Designing a minibinder against a bacterial thioredoxin-like fold protein

The surface our binder covers is a helical stretch and its neighbouring loops on a bacterial thioredoxin-like fold domain-containing protein. It offers aliphatic side chains and aromatic rings, with acidic residues among them. Every structure and outcome here is a computer prediction, untested by experiment.

The target sequence is: MKKIYIFGKPTCSVCKDAYNKIRYFKEKKDFNAEVIYFDMESVDGLTEGAYCEVFDIPTIIIFDEQKKELARWVKKPPISEEFLPYL

The starting binder, 91 residues long, is: MVEEFLREAIRIARAGRFDELERFVREQAELGEELFRDAPEEGRREAEELLRVIRAIAAIIRRIRRRRRRDLSELIRVAERMLERVRRRRQ

Predicted complex (target, then binder):
Amino acid sequence: MKKIYIFGKPTCSVCKDAYNKIRYFKEKKDFNAEVIYFDMESVDGLTEGAYCEVFDIPTIIIFDEQKKELARWVKKPPISEEFLPYL
Amino acid sequence: MVEEFLREAIRIARAGRFDELERFVREQAELGEELFRDAPEEGRREAEELLRVIRAIAAIIRRIRRRRRRDLSELIRVAERMLERVRRRRQ
């Protein structure tokens, strides 16, 4: 199963909008990917962000089934036409 | 090796020695890159894991340096979480 990582924080409205949009498309398109939100103000979120070398938010990363990075968007979240081809 | 690296990084961070921590992590990254380059196939996975951890800690240090205040508590918490994960995998 592919994974979509979304890095953000509670006060970031752009981060929330990106997360909500991607979840909406997962529900409607039923693509086979796990959508995971990481709160960069939490220890677990910061830990994962460190491993992914995330320096700015929002950051959205799509991984394949072997956890290989397929795509990354920084600061400007992708529109559906940009992220769906990886799914 | 990963456990030793994390323990030393935590020790320096708890002492509040940011410049020493940054130097330690940089030196460990250089040694880790050499180790990975020279590793036989059997040891390559362990060398790669060490490098991944060192680079993650270096990324946190870079974030801290970009901030007005150099608070090492986040680094300590992350390093402790990483250490916990390493110990779980060994069991």

On the target, the helical part carries Val43, Asp44, Leu46, Thr47, Glu48, Ala50 and Tyr51, and the loops supply Met40, Glu53, Val54, Phe55 and Asp56. The binder meets this site with its third and fourth helices. All substitutions are in the binder, and each variant is built on and compared with the template, the best design so far.

Is p.Arg52Thr with p.Arg62Ile an upgrade over the template? No, it's predicted to be a large downgrade. In the template these third-helix arginines rest against the target's Tyr51 and Phe55, respectively, while the variant cannot be placed reliably. Short, branched side chains may fail to reach the rings, but we cannot tell which substitution matters.

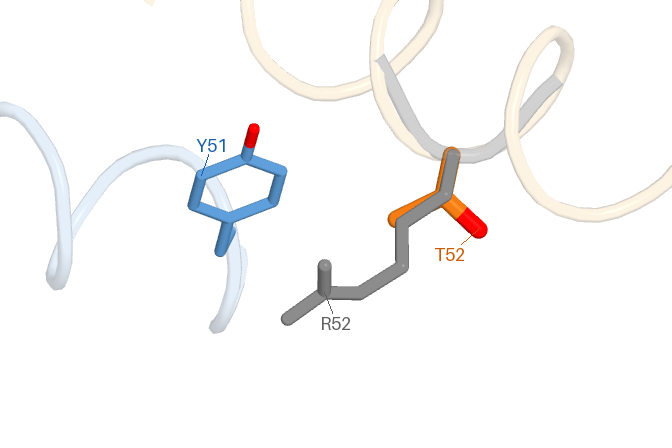
Here p.Arg52Thr is overlaid on the template's pose beside target Tyr51, with the old side chain gray, the new one orange and the target residue blue. Here and below, any dashes link polar atoms that lie close in one sampled model; the discussion ignores those that don't recur across predictions.

Can you tell me whether p.Met82Gln with p.Arg85Gly damages the interface? Yes, predicted binding suffers badly. On the binder's fourth helix, Met82 lies against target Thr47 and Tyr51, and Arg85 forms a salt bridge with target Asp44. No dependable complex emerges for the variant. Added polarity, lost charge and glycine's tendency to loosen helices could all contribute.

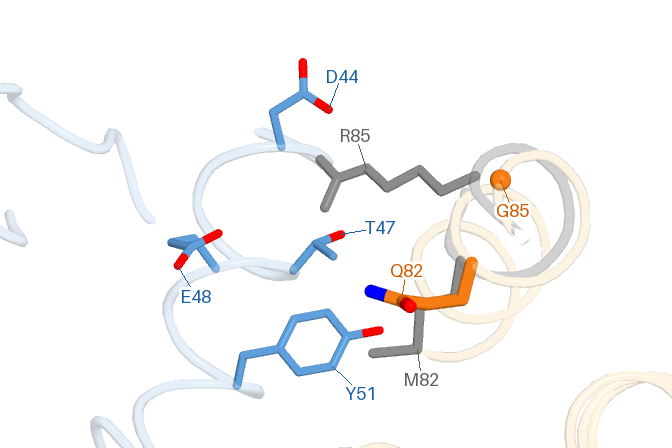
The substitutions p.Met82Gln and p.Arg85Gly are overlaid on the template's pose, with target Asp44, Thr47, Glu48 and Tyr51.

True or false: p.Ala56Tyr with p.Met82Leu makes a weaker binder. True, it is predicted to be far weaker. The binder's small Ala56, on the third helix, sits against target Ala50 and Tyr51, where a tyrosine may not fit. But leucine also reshapes the side chain facing target Thr47 and Tyr51, and the variant's placement is too uncertain to separate the effects.

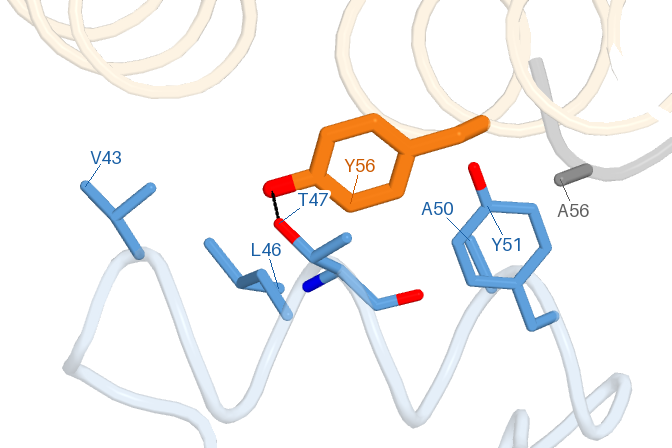
This view shows p.Ala56Tyr with target Val43, Leu46, Thr47, Ala50 and Tyr51.

Is the interaction likely to be reinforced by p.Arg66Val? No, the prediction leaves it about as it is. Binder Arg66, on the third helix, hydrogen-bonds to the backbone of target Phe55 and pairs with target Asp56, whereas valine makes no lasting contact. Perhaps competition from water makes those polar links worth little. We keep the starting template.

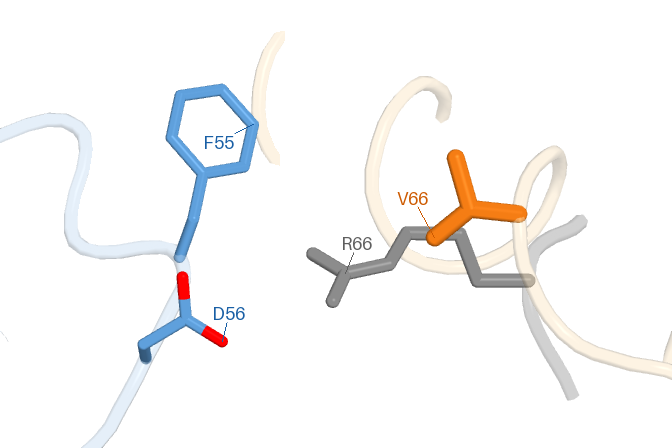
Target Phe55 and Asp56 appear with p.Arg66Val.

Is the variant with p.Val53Phe and p.Met82Phe a weaker or stronger partner? Weaker, the prediction suggests. Binder Val53 only grazes target Tyr51, while binder Met82 leans on that ring and on target Thr47. New rings at both positions might crowd the tyrosine, though there is no trustworthy arrangement in which to check.

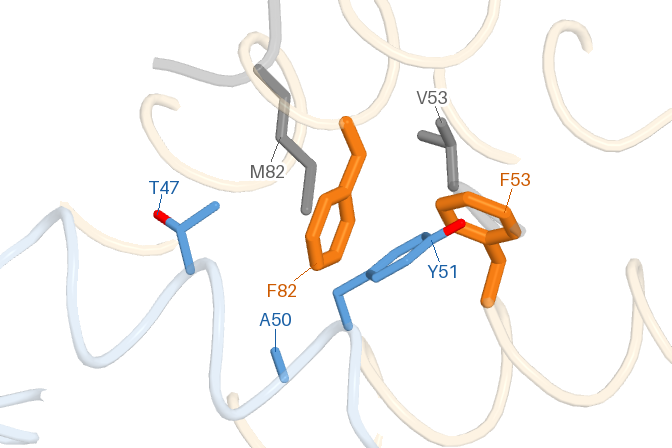
Both p.Met82Phe and p.Val53Phe are shown with target Thr47, Ala50 and Tyr51.

Does p.Arg81Asn represent an improvement in binding? No, a large predicted regression. From the fourth helix, binder Arg81 lies against target Val43 and forms a salt bridge with target Asp44. Asparagine is short and neutral, so it probably does neither job, and the binder finds no convincing seat.

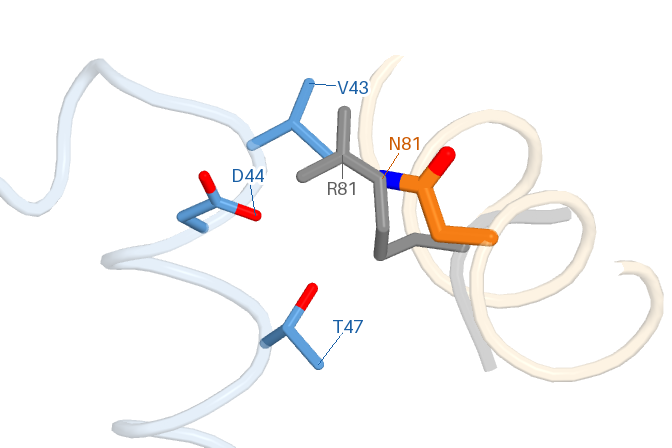
An overlay on the template's pose shows p.Arg81Asn with target Val43, Asp44 and Thr47.

Is p.Ala56Ile with p.Val78His an upgrade? No, it's a steep downgrade in computed binding, with no clear docking position. Isoleucine adds bulk where binder Ala56 meets target Ala50 and Tyr51. Histidine puts a polar ring where binder Val78, on the fourth helix, covers target Leu46 and Thr47. Either could spoil a close fit.

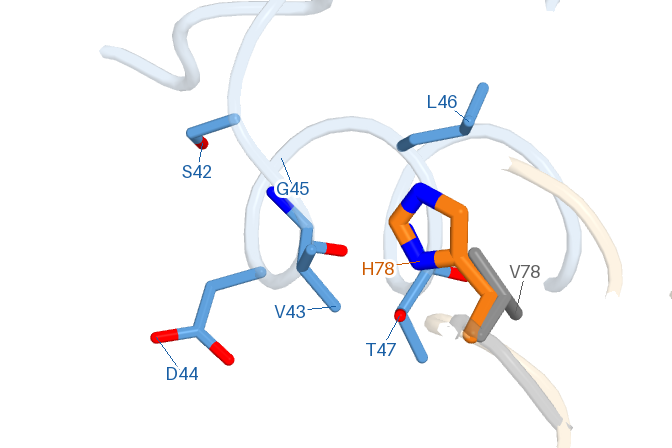
Set on the template's pose, p.Val78His appears with the target stretch from Ser42 to Thr47.

Would you say p.Arg77Trp damages the interface? Yes, binding is expected to suffer. Binder Arg77, on the fourth helix, touches target Val43, but tryptophan meets target Leu46 instead, and the binder sits differently. The bulky ring may be hard to accommodate in the original arrangement.

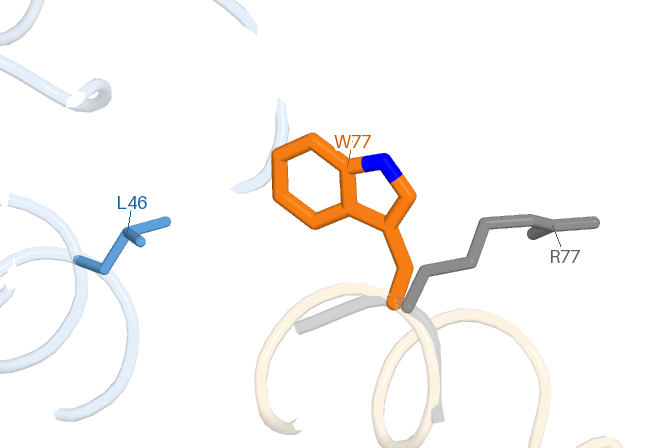
The template is overlaid on the new pose to show p.Arg77Trp with target Leu46.

True or false: p.Arg52Leu weakens the binder's hold. True, its predicted hold is weaker, and its position becomes uncertain. This time binder Arg52 changes alone. Its long chain and flat, charged tip may suit the ring of target Tyr51 better than a compact hydrophobic group does, which would also fit the earlier threonine variant.

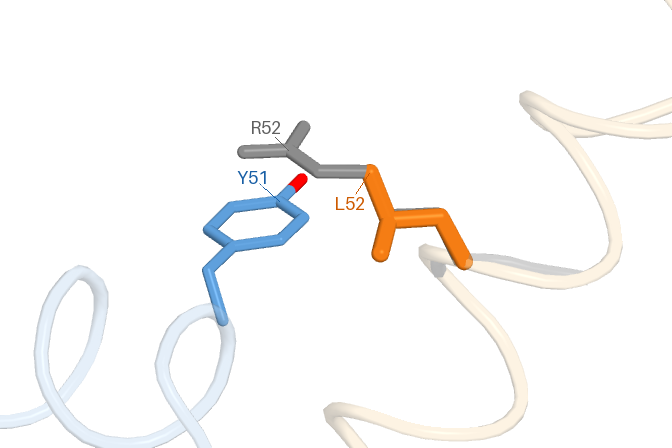
Target Tyr51 is drawn with p.Arg52Leu, superimposed on the template's pose.

Is p.Arg63Gly likely to reinforce the interaction? No, modelled binding stays much the same. Binder Arg63, on the third helix, merely brushes target Met40, Leu46, Val54 and Phe55. Glycine keeps no regular contact, while binder Val53 settles against target Tyr51. The arginine seems to contribute little, and the template stays.

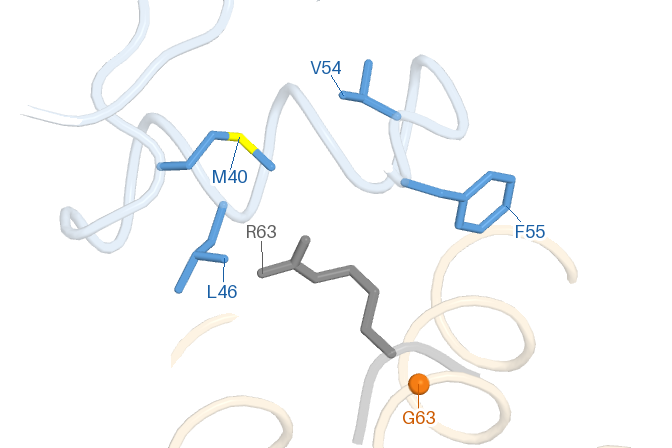
This view shows p.Arg63Gly with target Met40, Leu46, Val54 and Phe55.

Is the p.Arg81Ile variant a weaker or stronger partner? Weaker, by prediction, and without a well-defined complex. Isoleucine could in principle replace the arginine's packing against target Val43, but not its salt bridge to target Asp44. That may be why it falls short, though less severely than asparagine.

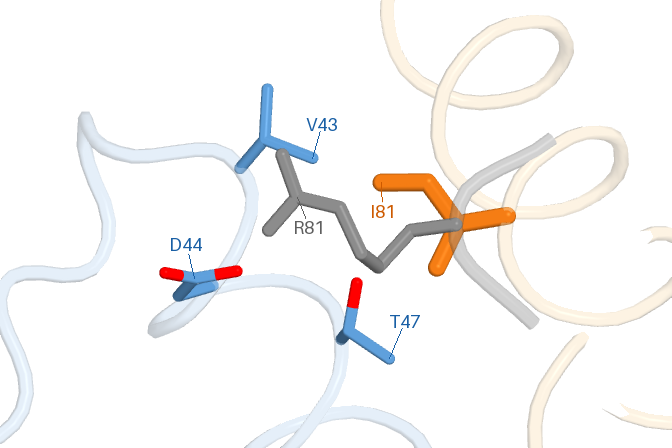
Target Val43, Asp44 and Thr47 accompany p.Arg81Ile.

Does p.Arg62Leu with p.Glu74Tyr improve binding? No, the computed result is a regression. In the template, binder Arg62 lies against target Phe55, and binder Glu74, on the fourth helix, against target Leu46. More hydrophobic replacements sound suitable for such partners, yet the variant has no reliable placement, and the contacts do not tell us why.

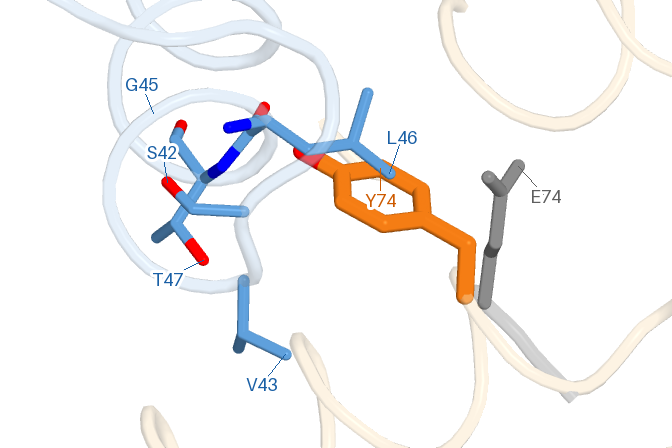
Overlaid on the template's pose, p.Glu74Tyr appears with target Ser42, Val43, Gly45, Leu46 and Thr47.

Is p.Arg81Lys with p.Met82Gln an upgrade over the template? No, it's a major predicted downgrade that leaves the binding mode unresolved. Lysine keeps the charge facing target Asp44 but lacks arginine's broad hydrogen-bonding tip. Glutamine puts an amide where methionine meets target Thr47 and Tyr51. Both variants carrying this glutamine fare very poorly, which casts suspicion on it without isolating it.

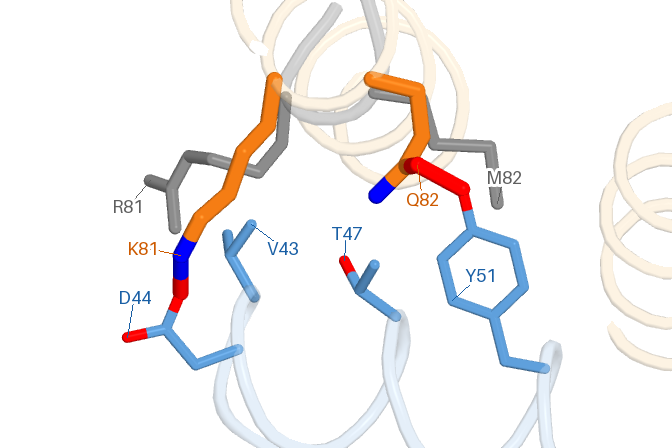
Both p.Met82Gln and p.Arg81Lys are drawn with target Val43, Asp44, Thr47 and Tyr51.

Can you tell me whether p.Arg63Leu damages the interface? No, it is predicted to benefit binding greatly. Where arginine only skims target Met40, Leu46, Val54 and Phe55, leucine presses against Phe55, and binder Ala59 gains contact with target Glu53. This hydrophobic patch probably prefers a nonpolar side chain to a charged one. Since glycine here changes little, the gain seems to come from adding leucine, beyond simply removing arginine. This variant becomes the template.

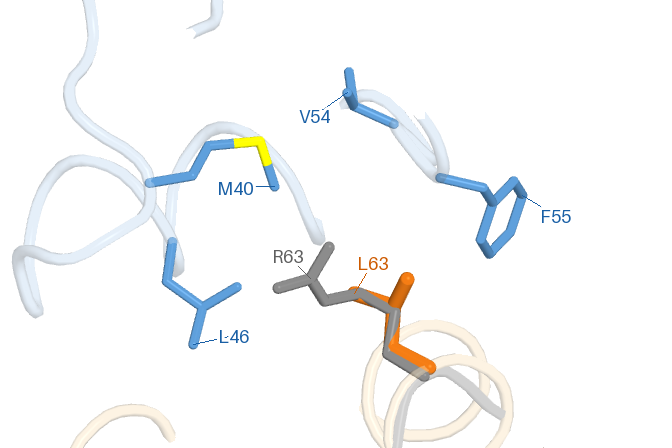
This view shows p.Arg63Leu with target Met40, Leu46, Val54 and Phe55.

True or false: p.Arg66Asn with p.Arg77Leu makes this template a weaker binder. True, it is computed to be weaker. Binder Leu77 touches target Val43 just as the arginine does, but binder Asn66 loses the hydrogen bond to the target's Phe55 backbone and the salt bridge to target Asp56. The contacts point toward position 66, although this pair alone cannot settle it.

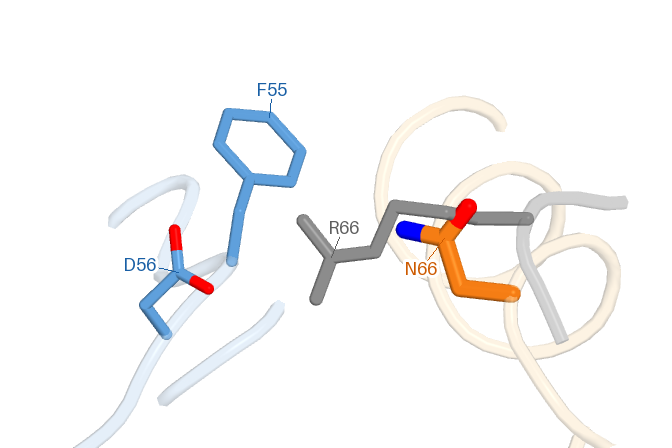
Target Phe55 and Asp56 appear with p.Arg66Asn.

Is the interaction likely to be reinforced by p.Arg77Leu alone? No, it is expected to stay about level, and the template is unchanged. Contact with target Val43 persists, so charge seems unnecessary here. The previous setback therefore probably involves p.Arg66Asn. Yet valine loses the same contacts harmlessly in the starting design, so the cause may be asparagine's poor fit in helices, the changed template or the combination.

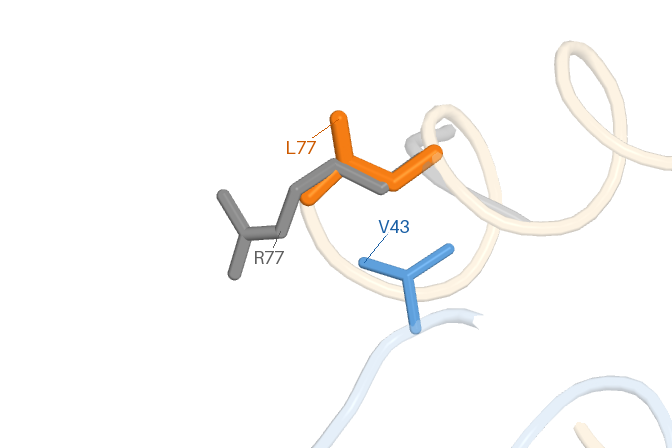
Target Val43 is drawn with p.Arg77Leu.

Is the variant with p.Arg37Ala and p.Val53Gly a weaker or stronger partner? Stronger, the prediction suggests. Binder position 37, on the second helix, has no persistent target contact before or after, and glycine at 53 gives up a faint touch on target Tyr51. Elsewhere, binder Arg85 gains a salt bridge to target Glu48, while binder Met82 leaves target Thr47. A small resettling may be responsible, but the contacts let us credit neither substitution. Both enter the template.

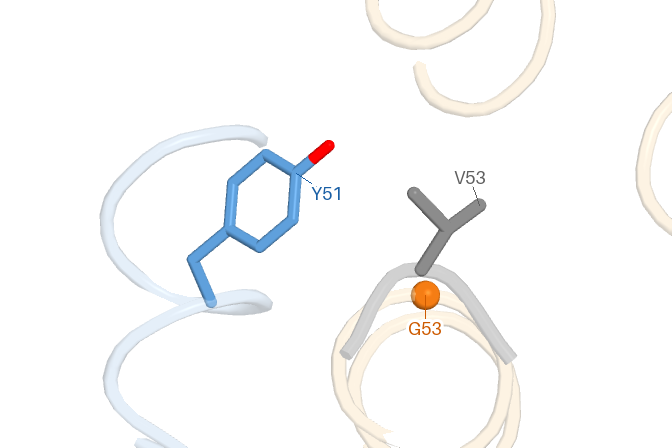
This view shows p.Val53Gly with target Tyr51.

Does p.Glu30Arg with p.Met82Ala represent an improvement? No, a severe regression in predicted binding, with no credible docked structure. Binder Glu30, on the second helix, has no regular contact with the target, whereas binder Met82 rests on target Tyr51. Losing that packing is the more direct explanation, though the charge reversal could also matter.

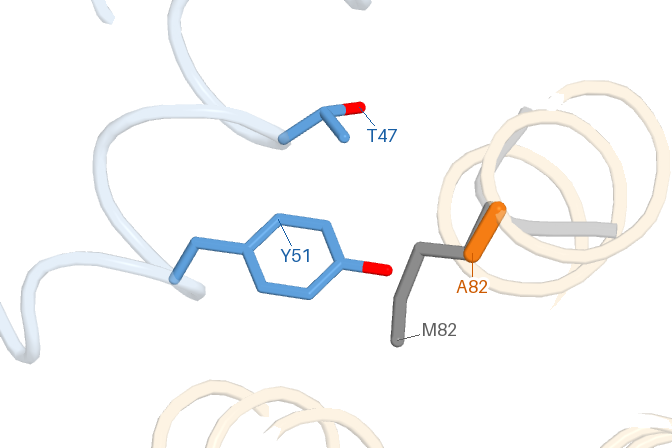
Target Thr47 and Tyr51 accompany p.Met82Ala.

The best design overall therefore carries p.Arg37Ala, p.Val53Gly and p.Arg63Leu. It is predicted to bind far better than the start, and its interface is modelled with confidence.

Its sequence is: MVEEFLREAIRIARAGRFDELERFVREQAELGEELFADAPEEGRREAEELLRGIRAIAAIIRLIRRRRRRDLSELIRVAERMLERVRRRRQ

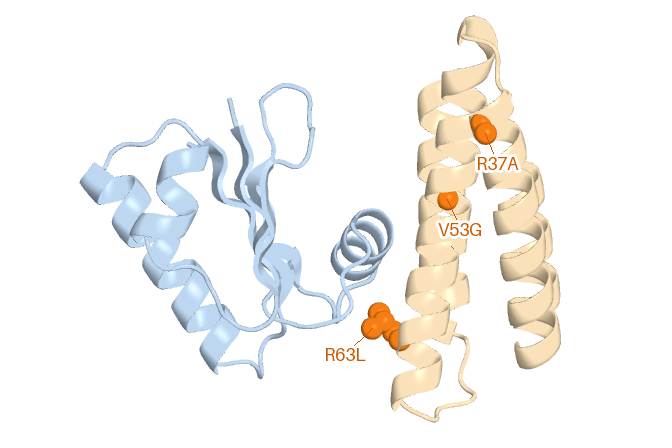
The whole final complex shows the target in pale blue and the binder in pale orange, with side chains that differ from the start as orange spheres.

So what does this target want from a binder? Along the binder's third helix, the predictions most clearly favor leucine at 63, against target Phe55, which binder Ala59 and Arg62 also touch. They prefer arginine to leucine at binder position 52, beside target Tyr51. Along the fourth helix they favor Arg81, which combines packing on target Val43 with a salt bridge to target Asp44.

Paired substitutions give less certain support for keeping the binder's small Ala56 against target Ala50 and Tyr51, its compact Val78 over target Leu46 and Thr47, its flexible, nonpolar Met82 on target Tyr51, and its positive Arg85 near target Asp44 and Glu48. Binder Ala37 and Gly53 are favored as a pair. There is some freedom at binder position 77, which accepts leucine, and at 66, which accepts valine in the starting design.

The predictions advise against tryptophan at binder position 77, shorter neutral residues at 81 and, more tentatively, bulk at 56 or asparagine at 66. Overall, they favor modest nonpolar side chains on the target's hydrophobic patch, with long arginines reaching its rings and acidic groups.